Minibinder design against a lipoyl-binding domain-containing protein

The target was a lipoyl-binding domain-containing protein from Carnobacteriaceae.

Target sequence: MTIRYSDNGLWVQKAGNEYTLGLSIKGQDDLGEVMFVDLTDTAATIEKNETLIGVEAAKAVTELTAPFAGKLVRKNEGLSENPEALNSTNYSENWIAVLSNVDETEFNALSEKEPQIG

Starting binder sequence: SEEEEVAELVRRFLEAARRGEIPDLAVVHVMRQLGRLERLRAAGEDPAAYYRQLRNHKARLEYYLERAEAAQ

Modelled complex:
Amino acid sequence: MTIRYSDNGLWVQKAGNEYTLGLSIKGQDDLGEVMFVDLTDTAATIEKNETLIGVEAAKAVTELTAPFAGKLVRKNEGLSENPEALNSTNYSENWIAVLSNVDETEFNALSEKEPQIG
Amino acid sequence: SEEEEVAELVRRFLEAARRGEIPDLAVVHVMRQLGRLERLRAAGEDPAAYYRQLRNHKARLEYYLERAEAAQ
């Protein structure tokens, strides 16, 4: 399993043909405590920069966007009822979506090191 | 009813939004949730999901109204 990081605060983990995206520690620091999410109905195909989830947090109200295109395999439906899962440092809890049909070149362009907390 | 309570909260929320007391994206998210809630109600196929979403919608509205009032 290989993990990389987007500039907009996501961790991305490759396992075979599936790519799991979640809220990285830098993303958590940028947002502060997450209070609510907008886990919208997402099309079966996601484009680069398409909204994955709306986040309403202590430091910001924002939308987290896909760092690359892919096919939506599943999303963490539990976030609608339990948005505090995004405040966990456990990747099994703070994940958002799983994509397939991802251009591996796009994944390989992401940073192997988590962005600096500022 | 709970639906009537939520309807009143929506009216107050929109008034606060017009006064600039609610973040713009929060208004967008609240209105999207209202749309989803209305579709669930109209479909009538999953009452448990409807009431879970109604309670979430109510809590979100109350959160923003409380923050708006505290800033007065």

All structures and effects on binding described here came from computation, and none was measured.

According to the prediction, the R52F variant bound the target worse than the starting design, which served as the first template. The edit replaced a long, positively charged side chain in the binder's third helix with an aromatic ring. Neither design could be placed on the target with confidence, so no contacts were available to explain the difference. R52 was kept.

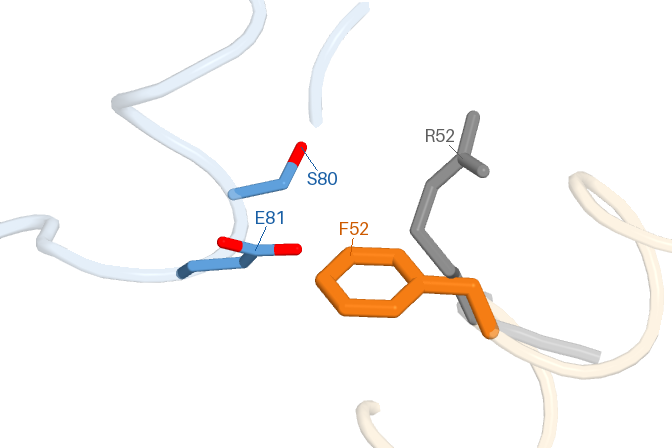
R52F near target S80 and E81, with the old binder laid onto the new pose, the old side chain in gray, the new one in orange and target residues in blue. Here and below, any dashes link polar atoms that lie close in one sampled model; the text counts only contacts that most of the models share.

Q53E was evaluated next, and the predicted verdict was a large gain. The edit put a negative charge on the third helix with little change in size, and the binder now settled into a defined position on the target. E53 itself made no consistent contact with the target, so its effect was probably indirect, and the contacts did not reveal how it arose. This variant became the template.

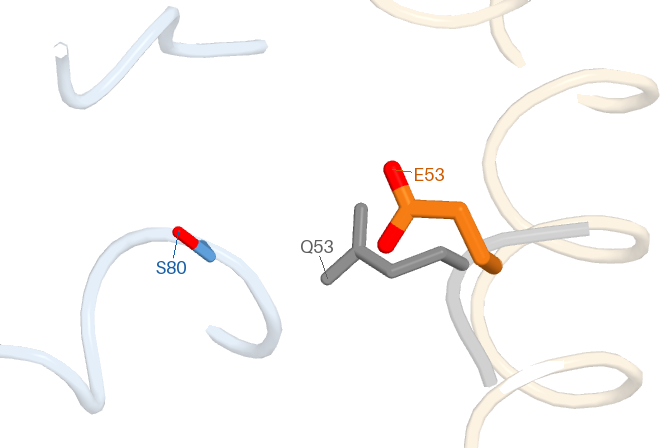
Q53E and target S80.

In mutant Y63K, modelled target binding was diminished. Binder Y63, further along the third helix, lay against M35 and F36 on a target strand, and lysine reached the same two residues. The methylene groups of lysine can cover some hydrophobic surface, but a broad ring is probably a better partner for a methionine and a phenylalanine. The template kept Y63.

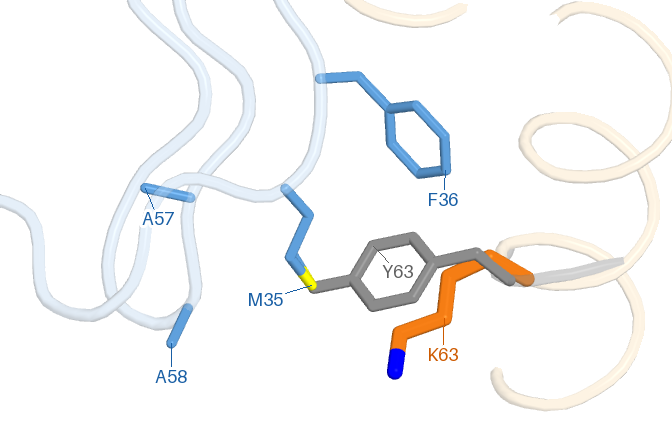
Y63K with target M35, F36, A57 and A58.

The computed call for N56P+R60Q was that binding was sharply down. In the template's third helix, N56 only grazed target F36 and S80, whereas R60 rested on target F36 and E56, donated a hydrogen bond to the backbone of V37 and formed a salt bridge with E56. The variant had no reliable binding position. Glutamine lacks the charge and reach of arginine, and proline tends to disrupt a helix, so either edit could have been responsible. Both were dropped.

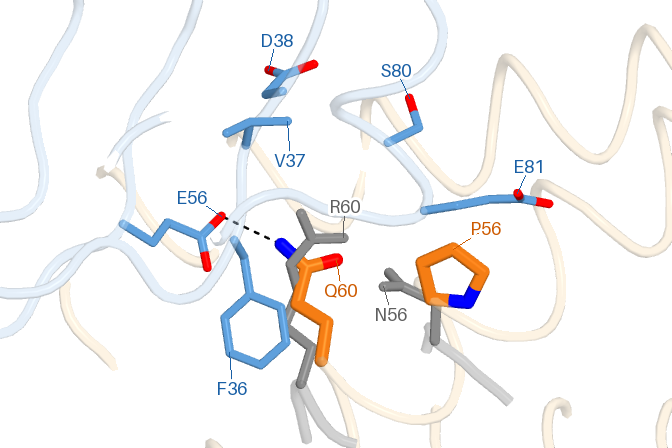
N56P+R60Q with target F36, V37, D38, E56, S80 and E81.

The A26Y+R60L variant was predicted to be a much weaker binder than the template. A26, in the binder's second helix, had only brushed target V61, and a tyrosine there may have been too bulky. Leucine at position 60 could supply neither the salt bridge to target E56 nor the hydrogen bond to V37. The variant could not be placed confidently, the two effects could not be separated, and neither edit was kept.

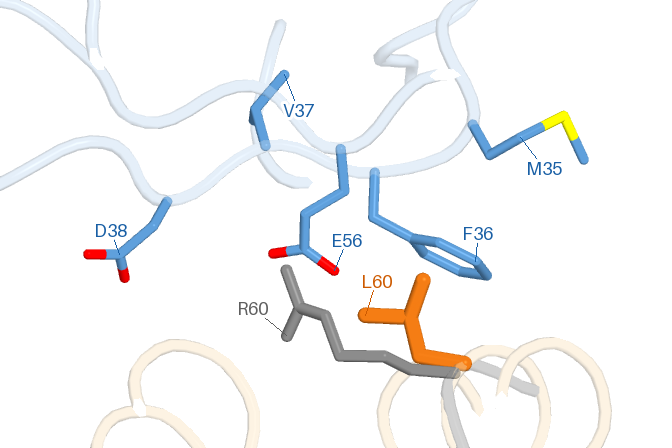
R60L with target M35, F36, V37, D38 and E56, the variant laid onto the earlier design's pose.

The prediction had V10S binding the target better than the template. Position 10 lay in the binder's first helix, and neither valine nor the smaller, polar serine touched the target consistently. A change in how the binder's helices fitted together was possible, but the contacts offered no explanation. V10S joined Q53E in the template.

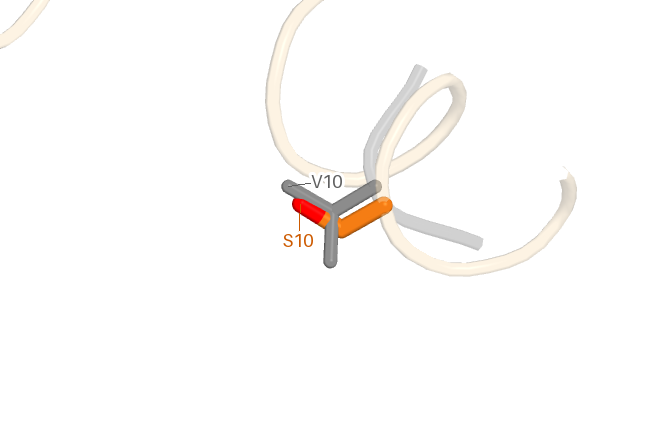
V10S, with no target residue close enough to be drawn.

For H29F+N56I, the computed verdict was a gain. H29, in the binder's second helix, had lain over target D38, G54 and E56 and made hydrogen bonds to E56 and E63. Phenylalanine gave up those bonds but covered a wider patch, adding packing against target V61 and E63. Glycine has no side chain, so G54 plausibly left a flat spot on the strands that suited a ring. Meanwhile, binder position 56 went from slight contact with target F36 and S80 to packing against E81, in a target helix. Both edits added nonpolar surface, and neither could be credited alone. Both were carried forward.

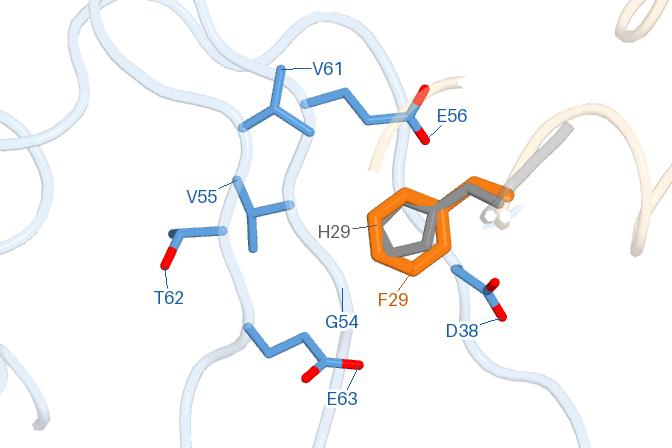
H29F with target D38, G54, E56, V61 and E63.

Mutant F29V+I56N had greatly diminished target binding in the model. The edits removed the ring spanning the target strands and the isoleucine against target E81, and the binder no longer had a well-defined position. Since earlier templates had docked with N56, the short, branched valine was the likelier cause, although this variant did not isolate it. The template was unchanged.

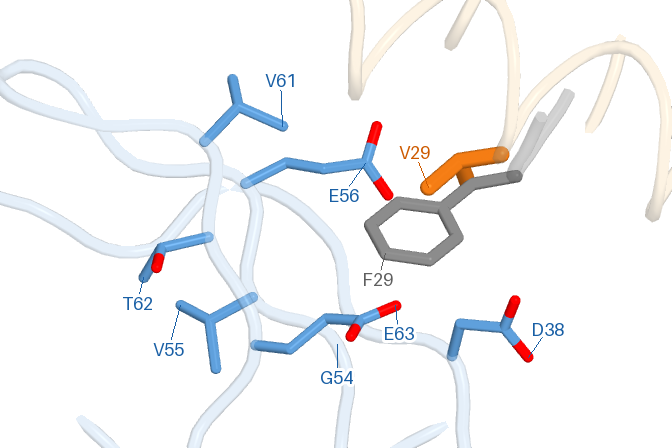
F29V with target D38, G54, E56, V61 and E63.

For R67L, predicted binding was essentially flat. R67, near the end of the binder's third helix, had donated a hydrogen bond to the backbone of A58 in a target loop, and leucine made no lasting contact in its place. That bond apparently contributed little, as is common for exposed polar contacts that compete with water. R67 stayed in the template.

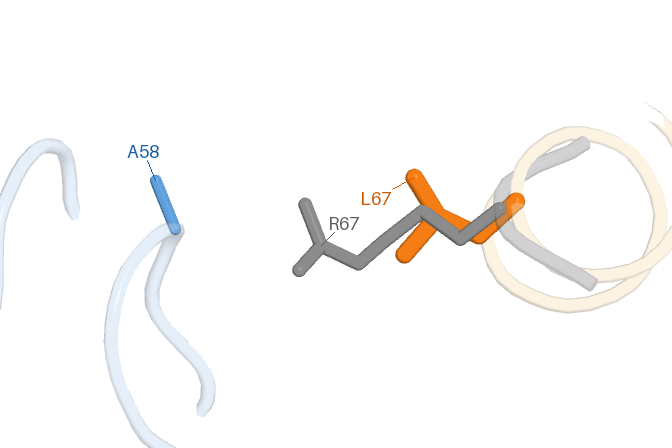
R67L and target A58.

The R60E+R67N variant was computed to be a weaker binder than the template. Glutamate at position 60 still lay against target F36 and E56, but the hydrogen bond to V37 was gone and the salt bridge gave way to two negative charges close together. N67 did not keep the bond to target A58, and binder P23 lost contact with target V61. Because losing the A58 bond had cost little in R67L, the charge reversal was the more probable cause. Neither edit was adopted.

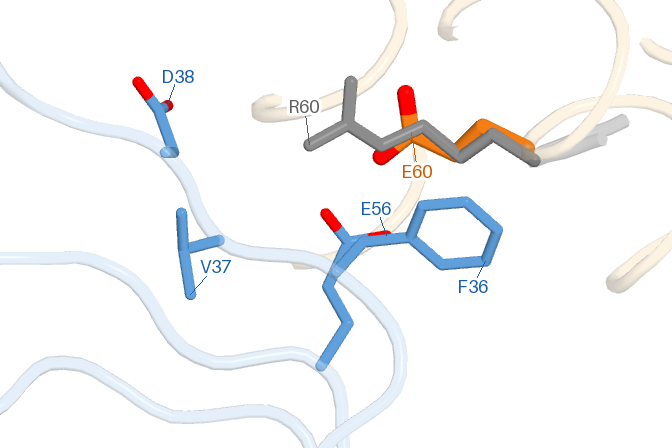
R60E with target F36, V37, D38 and E56.

According to the prediction, R32Y+R60K bound about as well as the template. R32, in the binder's second helix, had formed a salt bridge with target D38 and leaned on T40, and tyrosine kept neither contact. K60 lost the backbone hydrogen bond to target V37 but still packed against F36 and E56, and it formed salt bridges with both D38 and E56. Elsewhere, binder A26 gained contact with target V61 while binder L25 lost contact with target E63. Lysine may have compensated for R32 by taking over D38, which suggested that a positive charge near these acids mattered more than which residue supplied it. The template kept both arginines.

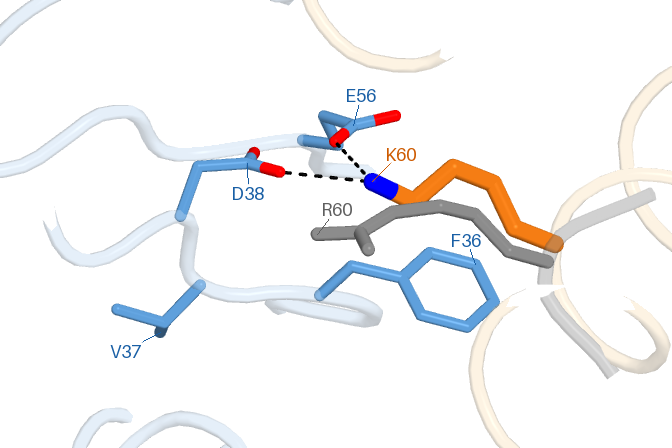
R60K with target F36, V37, D38 and E56.

E4A was assessed, and the modelled verdict was neutral. The edit removed a negative charge near the start of the binder's first helix, where neither side chain engaged the target. Alanine also suits a helix well, so there was little reason for a change. It was not carried forward.

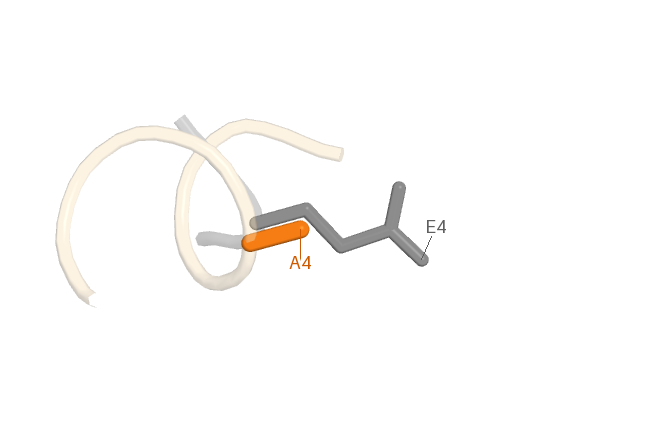
E4A, with no target residue near enough to be shown.

In mutant F29L, predicted target binding was much diminished. Leucine still touched target D38 and E56 but lost the contacts that phenylalanine had made with G54, V61 and E63. As a single edit, this showed that hydrophobicity alone was not enough at binder position 29, and it pointed to the width and flatness of the ring. F29 was retained.

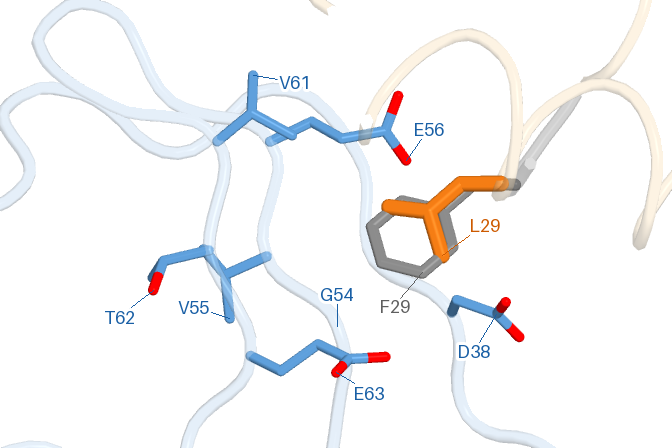
F29L with target D38, G54, E56, V61 and E63.

The call for L14V was that computed binding stayed about level. This first-helix residue of the binder had no regular contact with the target as either leucine or valine, and the smaller side chain was apparently tolerated. The template kept L14.

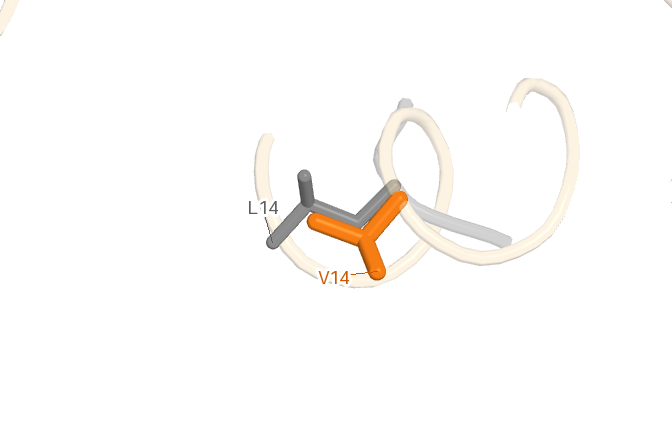
L14V, with no target residue within drawing distance.

The F29R variant was expected from the model to be a far weaker binder than the template. Arginine lay over target D38, G54 and E56, formed a salt bridge with E56 and made hydrogen bonds to the backbones of V55 and T62. However, it did not pack against target V61 or E63, binder L25 also lost contact with E63, and binder R60 lost its bond to target V37. The new polar contacts apparently could not repay the lost packing and the cost of partly burying a charge, even among acidic residues. The edit was discarded.

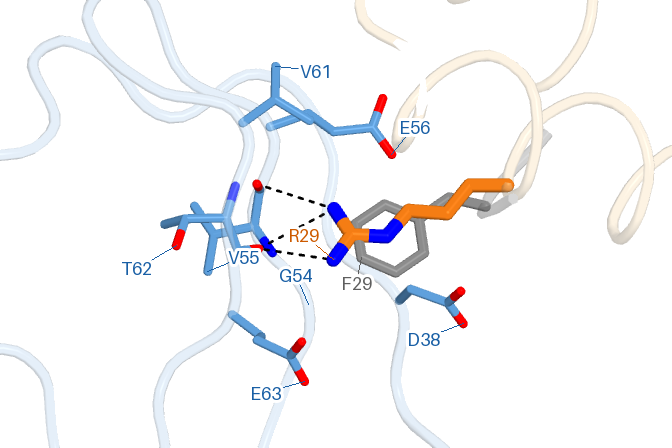
F29R with target D38, G54, V55, E56, V61, T62 and E63.

By the prediction, A59E+Y63D bound much worse than the template. Binder A59 had sat against target F36, and Y63 against M35 and F36. The edits put two carboxylates onto this hydrophobic patch of an otherwise largely acidic face, and no dependable binding position remained. Either charge could plausibly have disrupted the fit, and neither edit was kept.

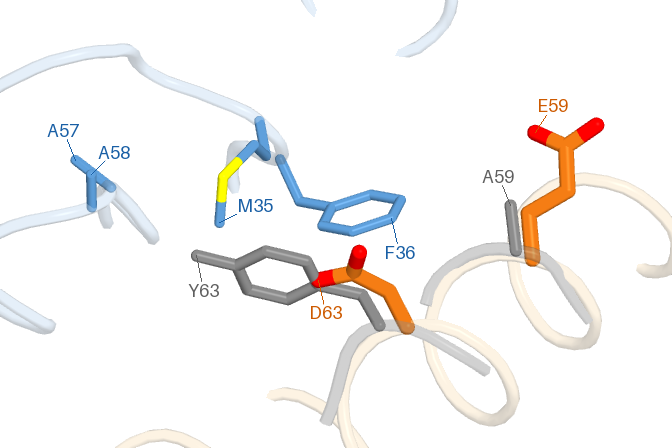
A59E+Y63D with target M35, F36, A57 and A58.

For F29L+A42G, the predicted verdict was a large loss. L29 again reached only target D38 and E56, while position 42, in the binder's second helix, stayed clear of the target as either residue. Glycine can loosen a helix, but F29L alone had already produced a large loss, so the missing ring was a sufficient explanation. The template stood.

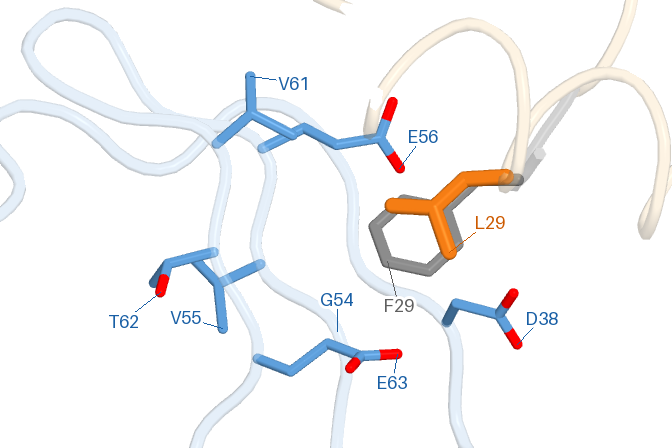
F29L, from the F29L+A42G variant, with target D38, G54, E56, V61 and E63.

Mutant Y63V showed strongly diminished target binding in the computation. Valine still touched target M35 and F36, but binder P23 lost contact with target V61 and binder R67 lost its bond to target A58. A short side chain that is poorly suited to helices may have shifted how the binder sat. Together with Y63K, this suggested that merely reaching the patch was insufficient and that the large ring mattered. Y63 was kept.

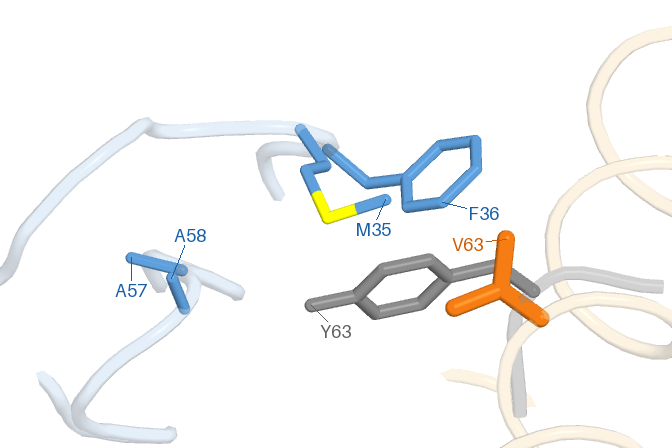
Y63V with target M35, F36, A57 and A58.

The best design overall was V10S+H29F+Q53E+N56I. It was predicted to bind far better than the starting design and had a confidently modelled interface.

Final binder sequence: SEEEEVAELSRRFLEAARRGEIPDLAVVFVMRQLGRLERLRAAGEDPAAYYRELRIHKARLEYYLERAEAAQ

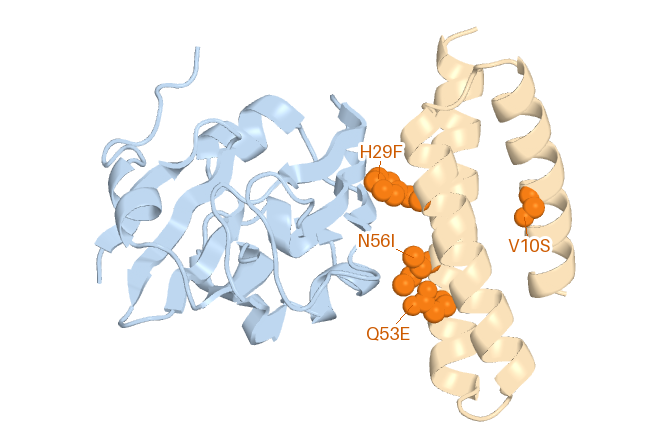
The final complex, with the target in pale blue, the binder in pale orange and the side chains that differ from the start as orange spheres.

The predictions favored a binder that laid its second and third helices across the target's strands, anchored by two aromatic rings and a positive charge. Binder position 29 did best with phenylalanine spanning target D38, G54, E56, V61 and E63, and position 63 with tyrosine on target M35 and F36. Position 60 favored a long, basic side chain that packed on target F36 and paired with E56, either arginine or, in combination with R32Y, lysine.

Around these anchors, binder P23 packed on target V61, L25 on V61, T62 and E63, and A59 on F36, while Y64 packed against and hydrogen-bonded to target E56. Binder R32 paired with target D38, and binder R52 and I56 met target E81 through a salt bridge and packing, respectively. Most of these supporting contacts were not tested individually, though the one from R67 appeared dispensable. E53 and S10 were favored despite making no steady contact with the target.

The predictions argued against replacing either ring with an aliphatic or charged side chain. Variants with acids at binder positions 59, 60 or 63, proline at 56 or tyrosine at 26 also fared poorly, although each of those edits was seen only alongside another.